Scientist: How does a nanobody grip helices whose greasy side chains lie among charged ones? That is the problem posed by this site on a phage protein from Bradyrhizobium.

The target, possibly one domain of the protein: MPFSVRGYYADRPQMVTKETARRAFAKAVEWHVVERFTDVTVSDGKKSYSIDEFSLAMAHQEIANTVEAAAELGPKGEGEMKFNSTTRAT

The starting nanobody: EVQLVESGGGQVETGGSLRLSCQASGSVSSILFMAWFRQRPGKEREFVATIIIRAGITTYGSSVKGRFTISRDNAKSTVYLQMNSLKPEDTAVYYCYALTEDSSSWGQGTQVTVSS

Backbone model:
């Protein structure tokens, strides 16, 4: 499931697509910190997140994944994150 | 891969303070963010605080905002959670978490007990 990273560089909108949440997050941080993009967001196709919101969403998804693996099947009934795609680019 | 070692847990009275530490080792330069989660008795693991390593951006759960502070010592590859004004409701196992570009890592947890 692709993720969109959006931001503005020199007042122009830019967008790139990444195959995983981790790669999208890494790109978003690079844009924000190193390349000085503004209004950087990450989208999973359904919702758009700021960088801090996305980091929280990823952390919550990792909890859900850990509980699911330990329980074999049967999440706890909390809403699940849509980031459960694990397409690896590395 | 990143290994995380938590320390600083213990027992403290209501209103007291504790400081948790989480030292990262291994591929620490690849860490995107670190976070603290906790699991209270009978509850699922819940978010406490996060820090985005390269950006310095911090976020807190609503129940701890204003009382807890997450911080980082880059030279020691360590993240801290300063917990002030502790309440019995803060009693939990606190877990350190790190996300890298390739994987995620959890610490083994450290118990915090806040007595009345």

Colleague: It has to cover the nonpolar surface while leaving the charges with water or a partner. Every structure here is computed, and every effect comes from comparing predicted interfaces rather than from measurement. Numbering runs sequentially along each chain, not by an antibody scheme.

Scientist: The first round puts Ile52Leu, Ala55Gly and Ser103Gly into the binder. Ile52, in CDR2, rests against the target's Phe25, Ile51, Asp52 and Ser55. Ala55 grazes target His32 and Val33, and Ser103, in CDR3, grazes target Arg22. What happens?

Colleague: By the model, this variant is less likely to bind than the parent, meaning the best design so far. It has no reliable placement on the target, so contacts cannot explain the loss. Only improvements are carried forward, and the parent stays.

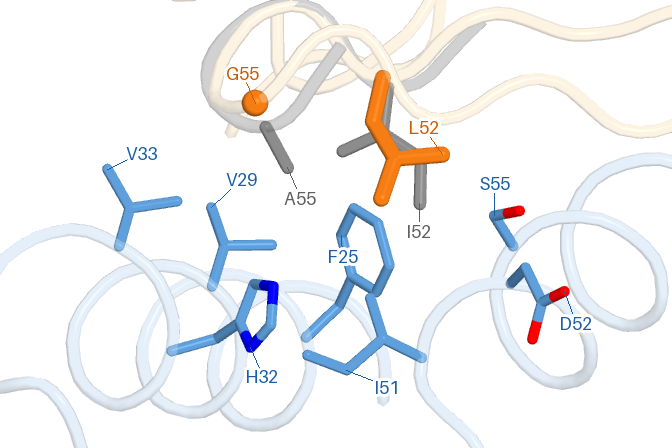
Ile52Leu and Ala55Gly laid onto the parent's pose, with old side chains gray, new ones orange, and target residues, including Phe25, His32 and Ile51, blue. The close-ups each come from a single predicted structure, whose polar contacts are dashed; the description keeps to bonds found in a majority of the models.

Scientist: What about Phe33Trp with Arg54Lys? Phe33, in CDR1, lies against target Phe25, Ser55, Met58 and Ala59, and Arg54, in CDR2, against target Val29.

Colleague: The pair is predicted to be harmless. Trp33 keeps those contacts except Ser55, Lys54 only brushes Val29 and Val33, and binder Tyr97 gains a hydrogen bond to target Glu62. Small gains and losses may cancel.

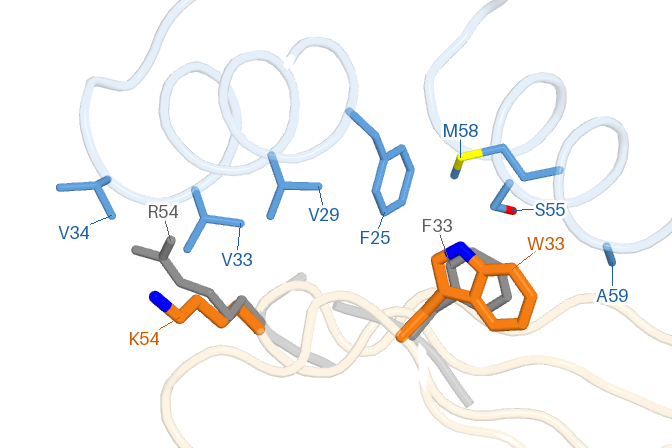
Phe33Trp and Arg54Lys beside target Phe25, Val29, Met58 and Ala59.

Scientist: And Leu32Met with Asp102Tyr? Leu32, in CDR1, covers target Phe25 and Ala26, while Asp102, in CDR3, hardly reaches target Arg22.

Colleague: The model finds binding about as likely as before. Each new residue repeats the old one's contacts, which suggests methionine can do leucine's nonpolar job and tyrosine adds little.

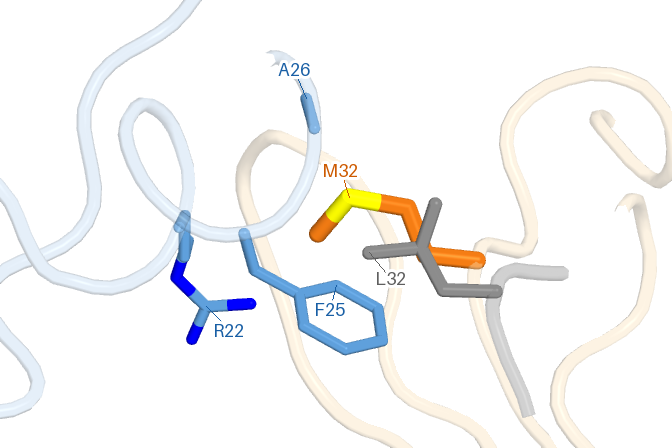
Leu32Met beside target Arg22, Phe25 and Ala26.

Scientist: How does Arg54Phe fare alone, replacing the arginine that leans on target Val29?

Colleague: It is predicted to be harmful. No dependable pose emerges, so I can only suggest that a rigid ring fits poorly where a flexible chain lies.

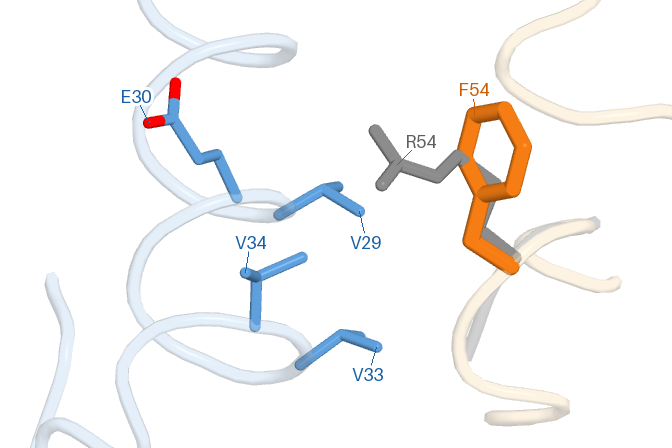
Arg54Phe near target Val29, Glu30, Val33 and Val34.

Scientist: And Arg54Leu, at that same Val29 contact?

Colleague: That replacement is harmless in the prediction. Leucine still sits against Val29, so arginine may be contributing its hydrocarbon stretch more than its charge.

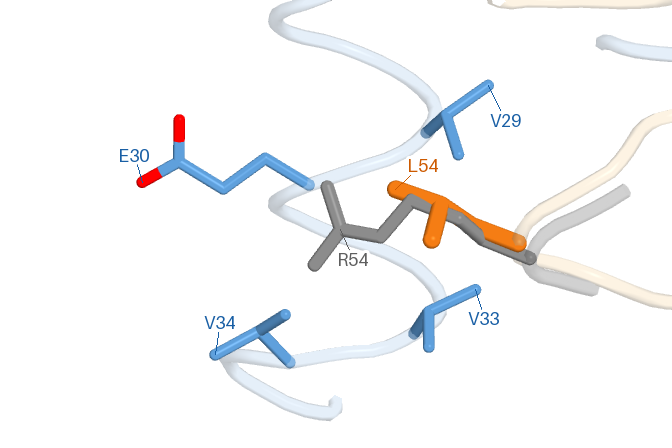
Arg54Leu near target Val29, Glu30, Val33 and Val34.

Scientist: The next round puts Thr100Trp, Ser103Gly and Ser104Tyr into CDR3. All three original residues skim target Arg22, and Ser104 also skims Glu62.

Colleague: Binding becomes less likely, by the model, and the pose is uncertain. Two large rings might crowd the loop, or glycine might loosen it, but their effects cannot be separated.

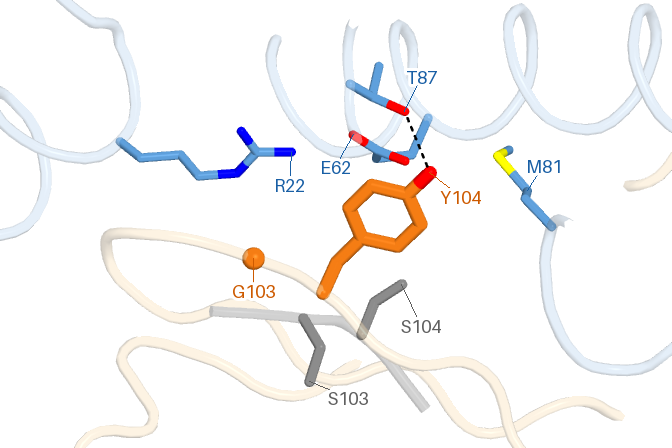
Ser104Tyr and Ser103Gly near target Arg22 and Glu62.

Scientist: What of Phe33Tyr with Ser103Asn? The binder's ring meets target Phe25, Ser55, Met58 and Ala59, and its serine just reaches Arg22.

Colleague: Together they are predicted to make little difference. Tyr33 stays against Phe25 and Ser55 and hydrogen-bonds to the Ala59 backbone, perhaps offsetting the lost packing. Asn103 remains marginal.

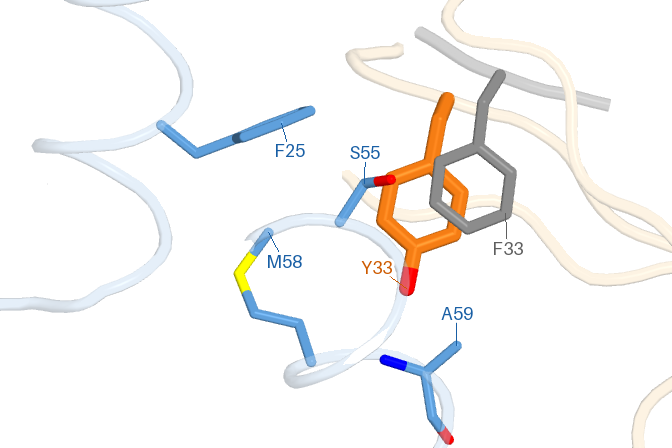
Phe33Tyr beside target Phe25, Ser55, Met58 and Ala59.

Scientist: Ile52Val removes one carbon from the side chain touching target Phe25, Ile51, Asp52 and Ser55. What follows?

Colleague: The variant is more likely to bind, by the model, and becomes the parent. Val52 contacts target Phe25 and Val29, while binder Leu32 gains target Arg22 and binder Ile57 gains target Ile51. The smaller side chain probably lets its neighbours settle against the helices.

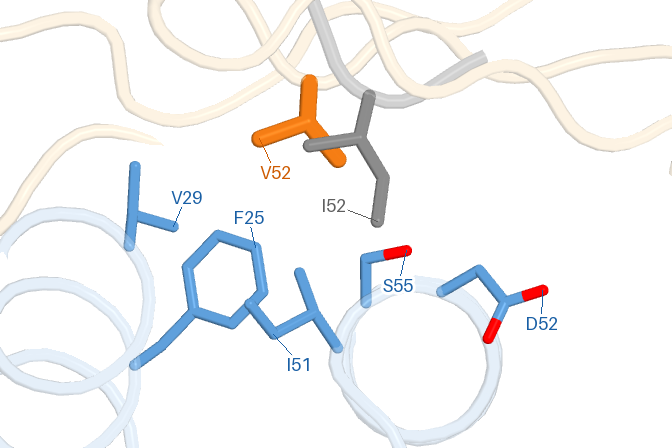
Ile52Val among target Phe25, Val29, Ile51, Asp52 and Ser55.

Scientist: Now take Phe33Ser, Leu99Met and Asp102Glu. Phe33 still covers target Phe25, Ser55, Met58 and Ala59. Leu99, in CDR3, touches target Arg22 and Met58, and Asp102 in this parent has a backbone hydrogen bond to Arg22.

Colleague: The set is predicted to be helpful, and all three join Val52 in the parent. Ser33 only brushes Phe25 and Ser55, but Met99 reaches Phe25 as well as Arg22 and Met58. Glu102 forms a salt bridge with target Arg23. Arg22 loses its contact with binder Leu32 but gains hydrogen bonds to Ser104 and the Ser103 backbone. Longer side chains in CDR3 may compensate for the missing ring, though no single replacement can take the credit.

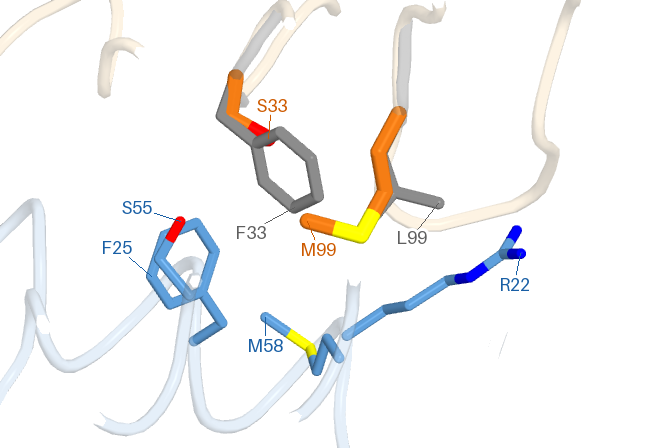
Leu99Met and Phe33Ser near target Arg22, Phe25, Ser55 and Met58, with the old binder laid onto the new pose.

Scientist: Binder Arg54 now only grazes target Val29 and Val33. What does Arg54Ala do?

Colleague: The prediction is that it harms binding. Alanine nestles against Val33, yet binder Ser104 loses its hydrogen bond to target Arg22. A longer side chain at 54 may help orient the whole binder.

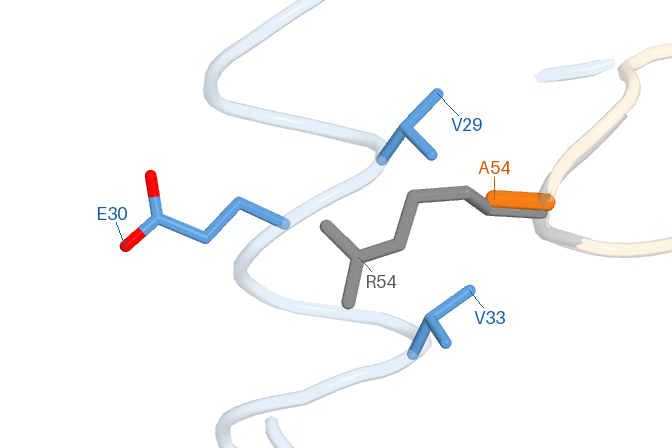
Arg54Ala near target Val29, Glu30 and Val33.

Scientist: And Arg54Glu with Ala55Met? Both old residues make glancing contacts, Arg54 with target Val29 and Val33, Ala55 with His32 and Val33.

Colleague: This variant is far less likely to bind, by the model. Met55 presses on target His32 and Ile51, and the framework gains some packing, but binder Ile57 loses Ile51, and Ser103 and Ser104 lose their bonds to Arg22. Methionine's bulk may shift the binder, or nearby target Glu30 may repel the new acid.

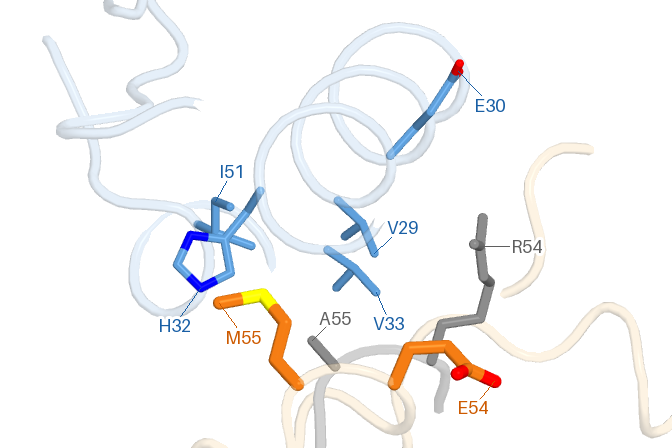
Ala55Met and Arg54Glu near target Val29, Glu30, His32 and Ile51.

Scientist: Another round combines Ser33Arg, Thr100Arg and Ser103Leu. Ser33 lightly touches target Phe25 and Ser55, Thr100 skims target Arg22, and Ser103 bonds to Arg22 through its backbone.

Colleague: The combination is predicted to be very harmful, and it yields no trustworthy pose. Two added positive charges near the target's arginines could be responsible, but there are no contacts to confirm that.

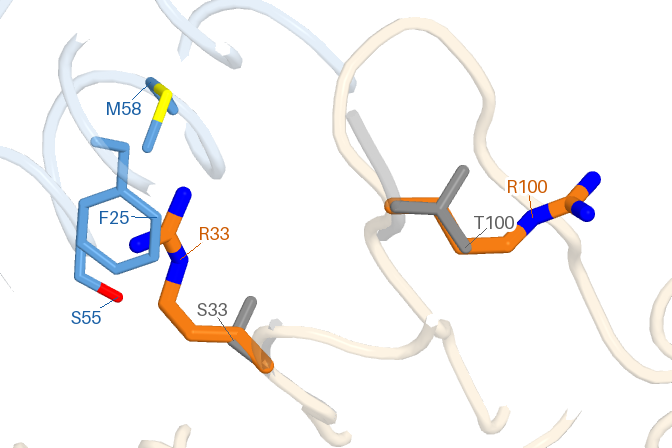
Ser33Arg and Thr100Arg laid onto the parent's pose, with target Phe25, Ser55 and Met58.

Scientist: What about Ser104Gly, where the serine hydrogen-bonds to target Arg22 and Glu62?

Colleague: The modelled chance of binding is about the same. Gly104 scarcely meets Arg22, and binder Ser103 loses its bond there, while Tyr97 gains one to Glu62, possibly in compensation. The parent keeps its serine.

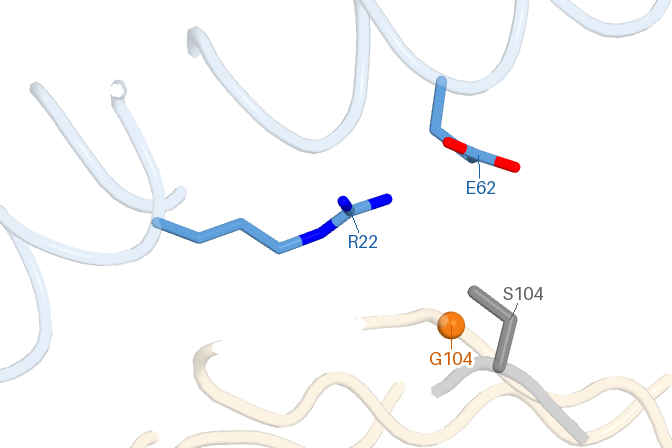
Ser104Gly beside target Arg22 and Glu62.

Scientist: And Tyr97Ile with Ser103Leu? Tyr97, at the base of CDR3, rests on target Glu62, and Ser103 has that backbone bond to Arg22.

Colleague: By the model, the pair makes binding more likely, so both enter the parent. Ile97 has no stable target contact, and Leu103 keeps the backbone bond, which needs no serine hydroxyl. Binder Met99 loses its packing against Arg22 and Phe25. These contacts do not explain the gain.

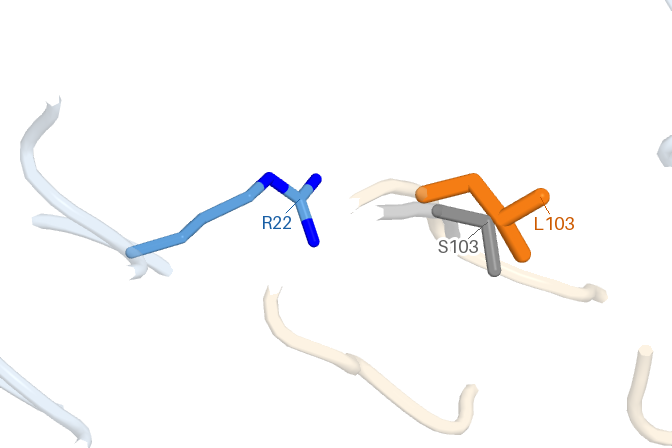
Ser103Leu beside target Arg22, with the old binder laid onto the new pose.

Scientist: How about Arg54Thr with Ile57Arg? Arg54 brushes target Val29, Val33 and Val34, and Ile57, also in CDR2, lies on target Ile51 and Asp52.

Colleague: Binding is much less likely, by the model. Arg57 makes a salt bridge with Asp52 but gives up Ile51, Thr54 stays peripheral, and binder Ser33 gains packing against Phe25. The ion pair may not repay the lost nonpolar contact, and shortening residue 54 may also cost something.

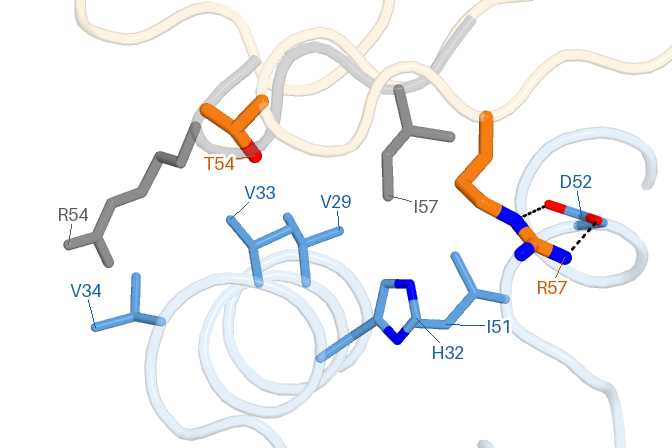
Ile57Arg and Arg54Thr near target Val29, Val33, Ile51 and Asp52.

Scientist: And Ser33Arg alone, replacing the serine that just reaches target Phe25 and Ser55?

Colleague: It is predicted to be harmful. Yet Arg33 lies against both and forms a salt bridge with target Glu62, and binder Met99 regains Arg22 and Phe25. The contacts don't account for the loss; perhaps stripping water from arginine costs more than they return.

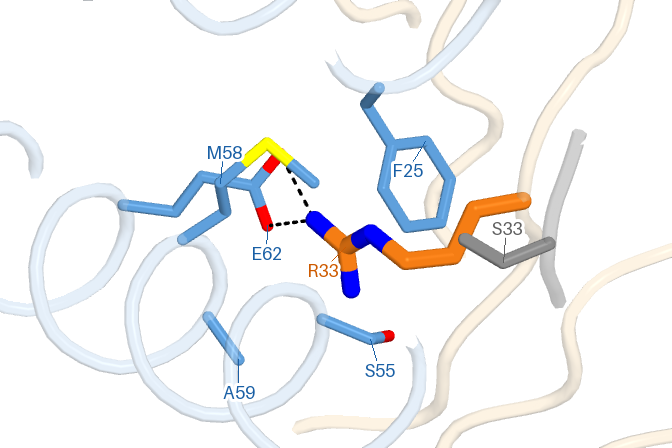
Ser33Arg among target Phe25, Ser55, Met58 and Glu62.

Scientist: Which design comes out best overall?

Colleague: The one carrying Phe33Ser, Ile52Val, Tyr97Ile, Leu99Met, Asp102Glu and Ser103Leu. By the model, it is far more likely to bind than the start, and its interface is predicted with confidence.

Its sequence: EVQLVESGGGQVETGGSLRLSCQASGSVSSILSMAWFRQRPGKEREFVATIVIRAGITTYGSSVKGRFTISRDNAKSTVYLQMNSLKPEDTAVYYCIAMTEELSSWGQGTQVTVSS

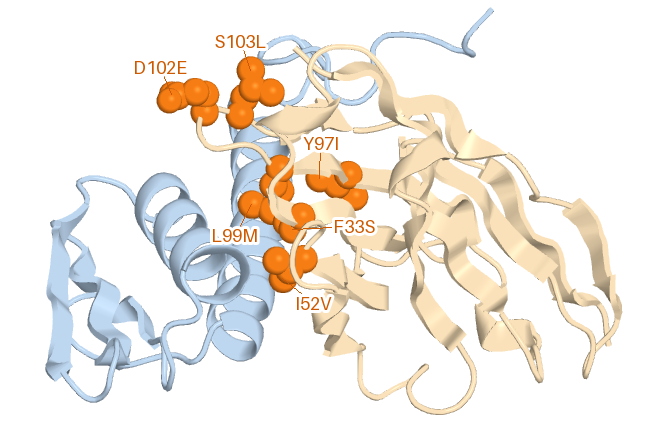
The final complex, with the target pale blue, the binder pale orange and side chains that differ from the start as orange spheres.

Scientist: So what does this target want from a binder?

Colleague: The predictions favor nonpolar cover for the helices: binder Leu32 on target Phe25 and Ala26, a compact Val52 on Phe25 and Val29, and Ile57 on Ile51 and Asp52. The binder's Phe37, Phe47 and Thr59, never varied, cover target Leu56, Ala59, His60 and Ile63 between them.

They also favor polar partners in CDR3. Glu102 pairs with target Arg23, against which Glu101 also rests. The backbones of residues 100 and 103 bond to target Arg22, and Ser104 bonds to Arg22 and Glu62, although glycine is tolerated there. Ser33, Ile97 and Met99 belong to favored combinations, but their separate worth is unknown.

At binder position 54, the predictions accept arginine, lysine or leucine and disfavor alanine and phenylalanine. They also argue against arginine at 33 and, less certainly because other replacements come with them, against glutamate or threonine at 54, arginine at 57 and bulky residues at 100. A new salt bridge alone is no assurance of better predicted binding.